# Side-chain preferences of a minibinder against a YCII-related protein

Target, a bacterial YCII-related domain-containing protein: MFVLILKYVASIEKIDELIPAHRQFLDKYYLRNKFICSGAQVPRTGGIILCNANDKEEVKQIIAEDPFYIFKVAKYDILEFIPSKYAPDFESFI

Starting binder, 69 residues: SASEIAELRRRISLITRMIIAELRRLRRVRRSGRPGREERIRQIEARIEELDEELPMLYEMLKEAQENN

The site lay on the target's helices and included the nonpolar L18, A21, L31, I70 and F71, the polar Q24, the basic K28 and R32, and the acidic D27 and E65. The binder's first helix ran along target Q24 to R32, while its second reached across to I70 and F71. All structures and outcomes described here were predicted by computation, and none was measured. Each variant was made from the running best and compared with it.

## The two helices across the site

The first edit was L to I at position 23, where the binder's leucine packed against target L31 and R32. With it in place, predicted binding was weaker than for the starting design, which remained the running best. The variant could not be placed reliably on the target. Isoleucine branches closer to the backbone, so shape may have mattered here as well as hydrophobicity.

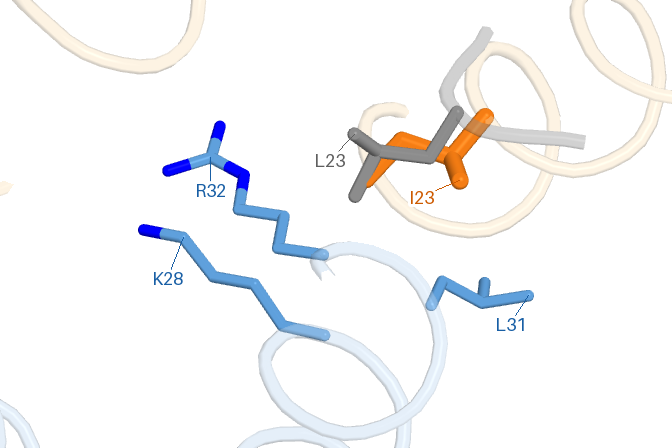
L to I at position 23 beside target K28, L31 and R32, with the old side chain gray, the new one orange and target residues blue. In every panel, a dashed line is a polar contact in that particular model; the text goes by what most predictions agree on, which may be fewer bonds.

Next came R to A at position 17, whose arginine only grazed target Q24. Checked in silico, this looked like an improvement, and it became the running best. Alanine also only grazed Q24, but binder S13 gained a backbone hydrogen bond to that residue. A small, helix-favoring residue may have let this stretch settle against the target.

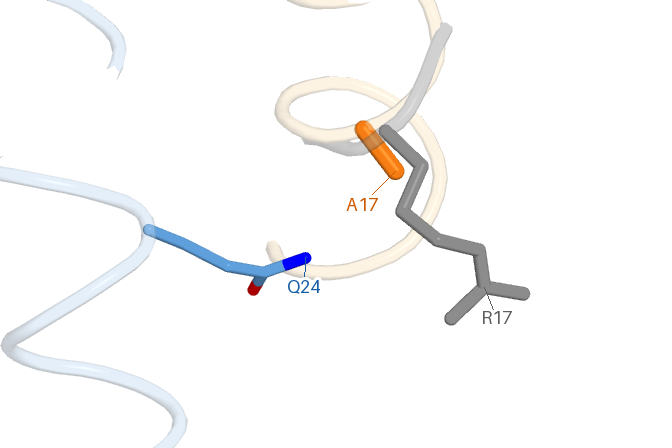
R to A at position 17, with target Q24.

The following variant combined D to E at position 52 with Y to R at position 59. The aspartate had formed salt bridges with target K28 and R32, and the tyrosine had rested on target E65 and I70. The complex was predicted to be tighter, and both edits were carried forward. Binder E52 kept the bridges, while R59 kept the packing and added a salt bridge to E65. The new pairing may have outweighed the like charges now nearby (target E65 for E52, target K28 for R59), although neither edit was tested alone.

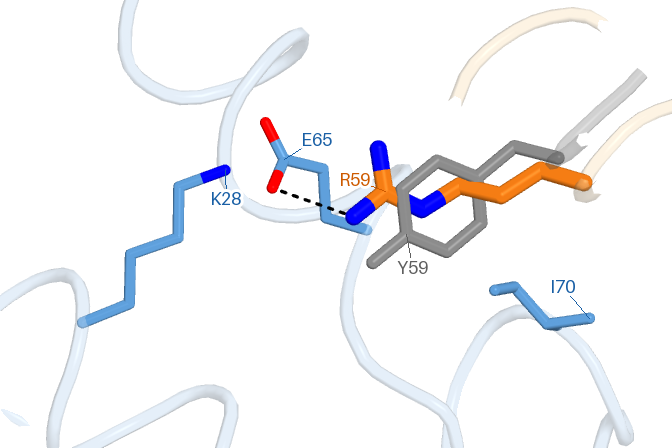
Y to R at position 59, with target K28, E65 and I70.

## Around target Q24 to R32

R to F at position 24 replaced a binder arginine that lay against target L31. Once this edit was made, the predicted interaction was severely undermined, and the edit was discarded. No dependable binding arrangement emerged. Arginine's flexible stem can lie along a leucine while its tip stays in water, which a rigid ring probably could not imitate.

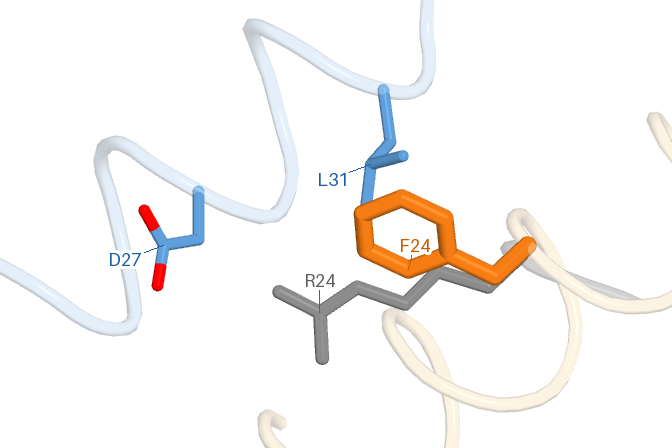
R to F at position 24, overlaid on the earlier design's pose, with target D27 and L31.

R to N at position 27 altered a residue that brushed target Y30 and L31. Predicted binding remained comparable, so the running best stood. Asparagine retained only a faint contact with L31, suggesting that this peripheral position contributed little.

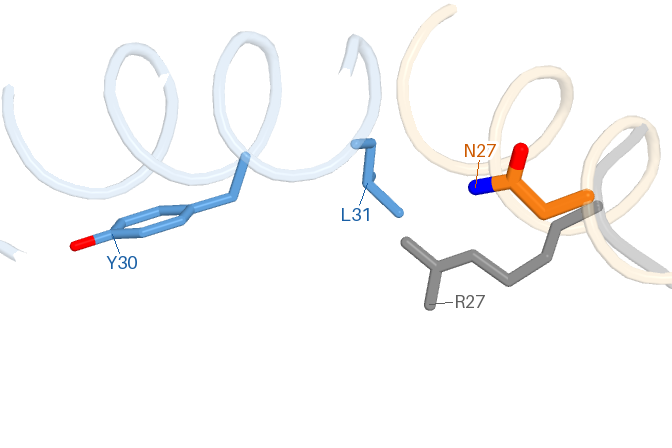
R to N at position 27, with target Y30 and L31.

Another variant paired L to R at position 23 with E to W at position 52, replacing the leucine on target L31 and R32 and the acid bridging target K28 and R32. In the prediction, the pair seemed to hurt binding badly, and it was dropped. The binder's placement became uncertain. Adding a positive charge near basic residues and removing their acidic partner could each have been responsible.

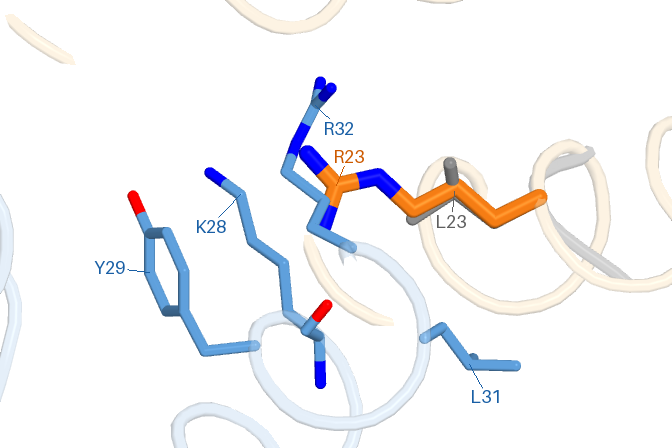
L to R at position 23, overlaid on the earlier design's pose, with target K28, Y29, L31 and R32.

A to V at position 17 enlarged the alanine at the edge of target Q24. With valine in place, predicted binding was weaker, and alanine was retained. Valine still skimmed Q24, but the backbone hydrogen bond from binder S13 disappeared, perhaps because branching near the backbone disturbed the helix.

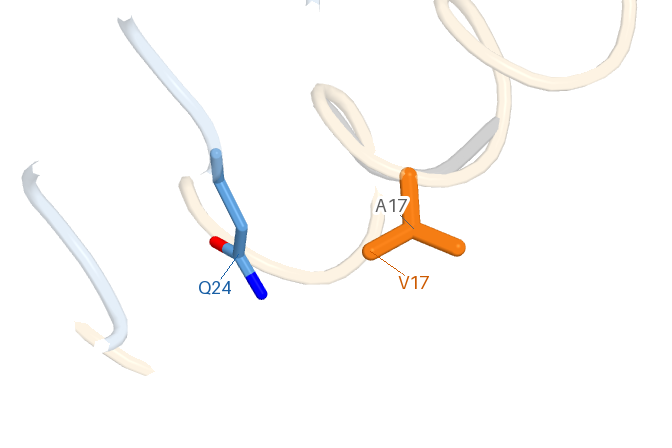
A to V at position 17, with target Q24.

The same alanine beside target Q24 was then edited again, A to I at position 17. Computationally this looked like a large step down, and it was not kept. The variant had no well-defined position on the target. Size alone was an unlikely explanation, since the starting design accommodated arginine here. Valine and isoleucine both branch at the β-carbon, which suits helices less well.

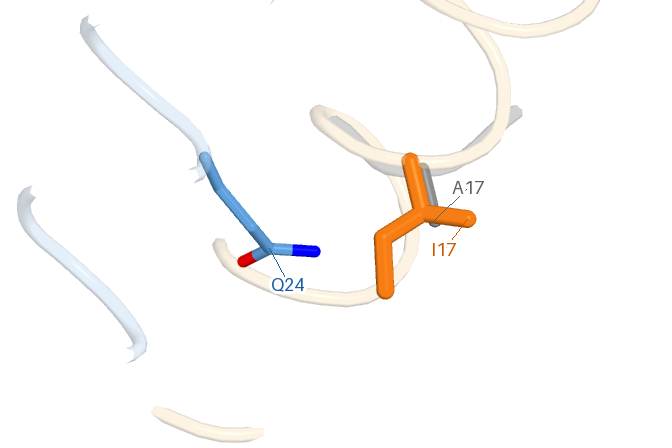
A to I at position 17, overlaid on the earlier design's pose, with target Q24.

E to Y at position 52 replaced the binder's salt-bridge partner for target K28 and R32. The complex was predicted to be far looser, so glutamate stayed. The modelled arrangement was unreliable. Because this edit stood alone, it suggested that a bulky neutral ring could not substitute for a carboxylate between these basic residues.

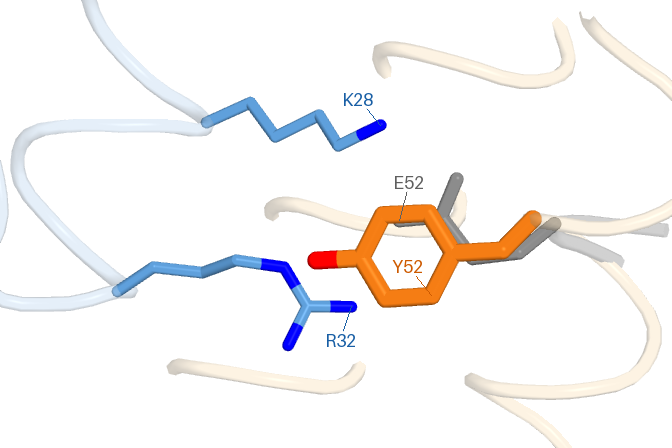
E to Y at position 52, overlaid on the earlier design's pose, with target K28 and R32.

## The nonpolar contacts and neighboring charges

R to I at position 9 was combined with L to T at position 23. The arginine had packed against target F71, and the leucine against target L31 and R32. Once both edits were made, the computed interaction was greatly weakened, and neither was kept. No trustworthy complex resulted. Both residues introduced β-branching into the helix, and threonine also offered less nonpolar surface than leucine, but their effects could not be separated.

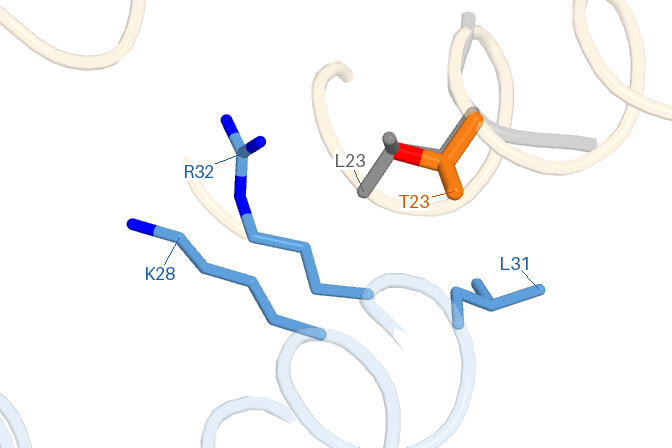
L to T at position 23, overlaid on the earlier design's pose, with target K28, L31 and R32.

R to Q at position 59 changed the arginine that bridged to target E65, packed on E65 and I70, and sat near target K28. Predicted binding deteriorated sharply, and arginine was retained. Glutamine still touched E65 but lost the salt bridge and the contact with I70. Charge and reach together apparently outweighed any repulsion from K28.

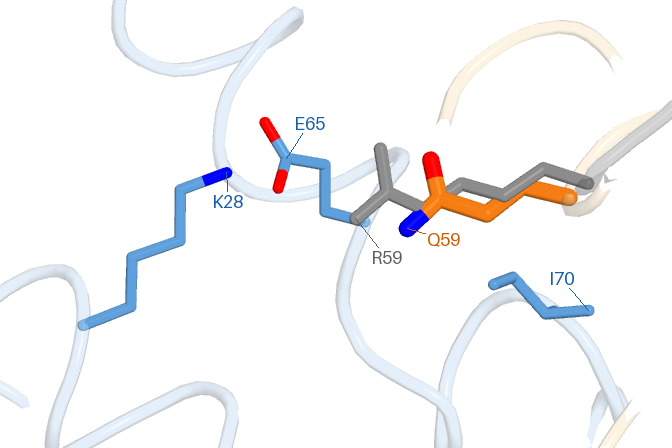
R to Q at position 59, with target K28, E65 and I70.

L to F at position 23 put a ring in place of the leucine on target L31 and R32. By the prediction, this seemed very damaging to binding, and it was set aside. The variant could not be positioned with confidence. As with isoleucine, being nonpolar was not enough, which pointed to a space suited to leucine's shape.

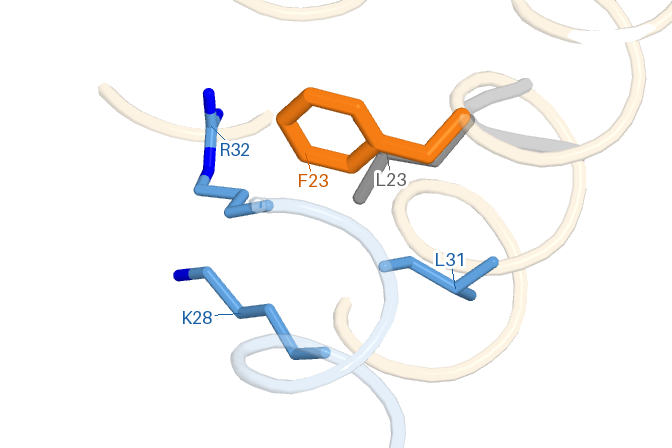
L to F at position 23, overlaid on the earlier design's pose, with target K28, L31 and R32.

I to V at position 20 came together with E to K at position 52. The isoleucine had nestled among target Q24, D27, K28 and L31, while the glutamate paired with target K28 and R32. With these edits in place, predicted binding was much weaker, and the running best was unchanged. The way the binder sat was left unresolved. Charge reversal beside the basic pair was a plausible cause, though shortening a central packing residue may also have contributed.

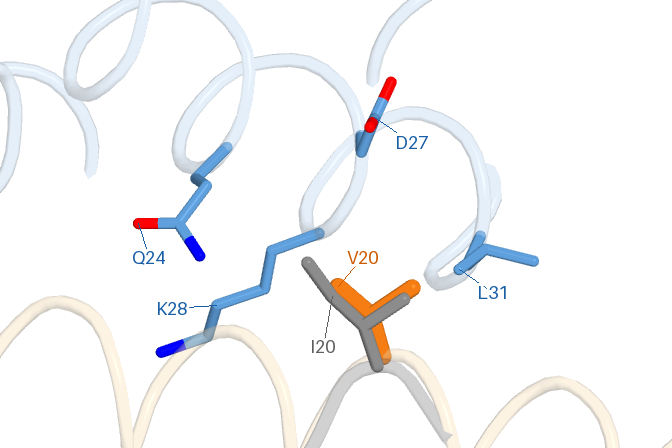
I to V at position 20, overlaid on the earlier design's pose, with target Q24, D27, K28 and L31.

## Around target E65, I70 and F71

Q to L at position 66 replaced a glutamine resting on target F71. Assessed in silico, it looked like a gain and became the running best. Leucine packed against both I70 and F71, probably covering this hydrophobic patch better than a polar amide had.

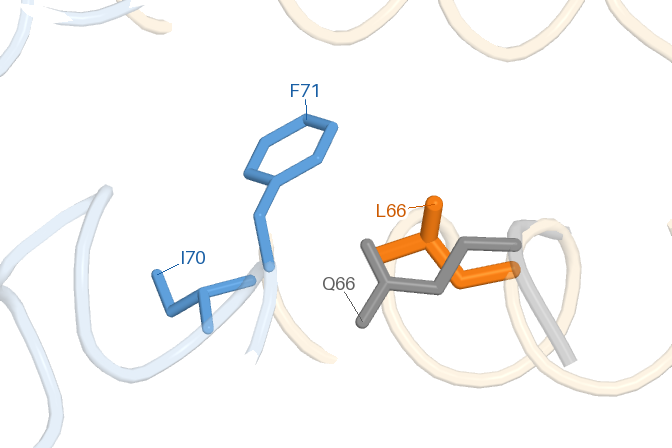
Q to L at position 66, with target I70 and F71.

L to Y at position 55 enlarged a residue that had only slight contact with target K28. The complex was predicted to be looser, and leucine stayed. Tyrosine packed on target E65, and binder R59 no longer lay close to target K28. Neither change looked harmful, so the contacts did not explain the result.

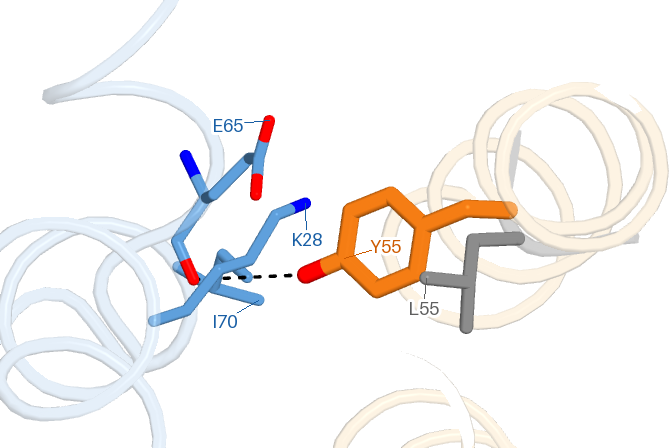
L to Y at position 55, with target K28, E65 and I70.

M to R at position 57 involved a methionine with no consistent contact with the target. After this edit, the predicted interaction was preserved at about the same level, and the running best stood. Arginine made no lasting contact either, as expected for a position away from the interface.

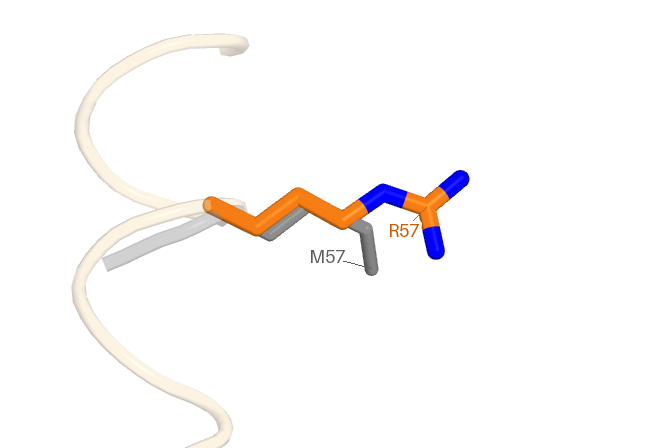
M to R at position 57, with no target residue near enough to be drawn.

R to L at position 9 replaced the arginine lying against target F71. Predicted binding improved, and the edit was kept. Leucine packed on the same ring, presumably offering nonpolar surface without bringing a charge to the hydrophobic patch. The earlier variant with isoleucine here had also altered position 23, so it did not allow a direct comparison.

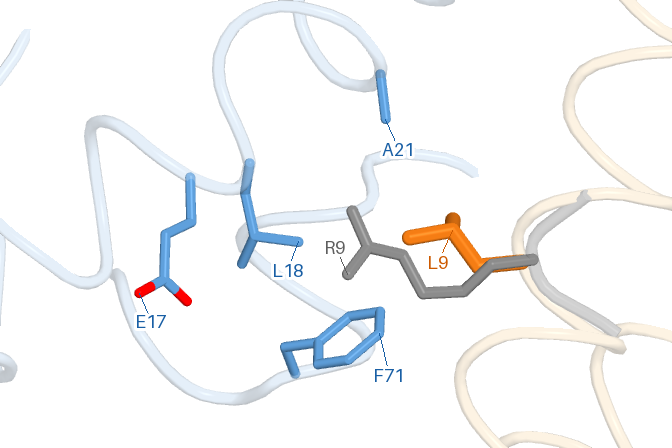
R to L at position 9, with target E17, L18, A21 and F71.

## What the target favors

This last variant was the best overall, with a confidently modelled interface and predicted binding far better than at the start. It carried R to L at position 9, R to A at position 17, D to E at position 52, Y to R at position 59 and Q to L at position 66.

Final binder: SASEIAELLRRISLITAMIIAELRRLRRVRRSGRPGREERIRQIEARIEELEEELPMLREMLKEALENN

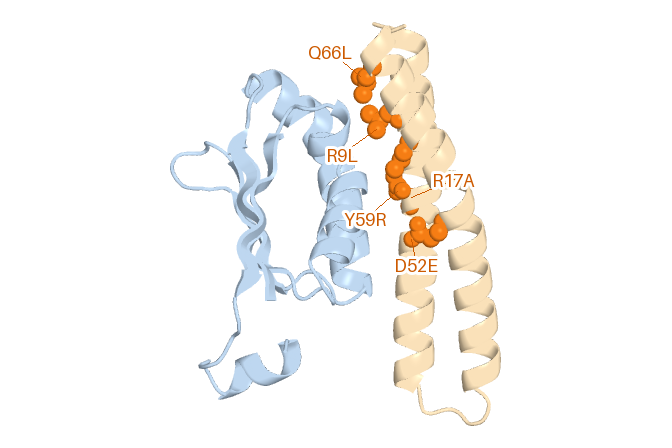
The final complex, with the target pale blue, the binder pale orange and side chains that differ from the start as orange spheres.

The predictions favored nonpolar cover for target I70 and F71: binder L9 and L66 joined I5 on F71, and L62 and L66 both reached I70. Along the first helix, binder I19, I20, L23 and R24 packed against the target's Q24 to R32 stretch, with leucine preferred at position 23. Binder S13 hydrogen-bonded to target Q24, apparently helped by alanine at position 17. The target's charges were best met by an acid at binder position 52, facing K28 and R32, and by arginine at position 59, pairing with E65 while reaching I70.

Binder positions 27 and 57 tolerated the edits tried. The predictions argued against β-branched residues at positions 17 and 23, the aromatic rings tried at positions 23, 24, 52 and 55, and giving up the charge pairings at positions 52 and 59.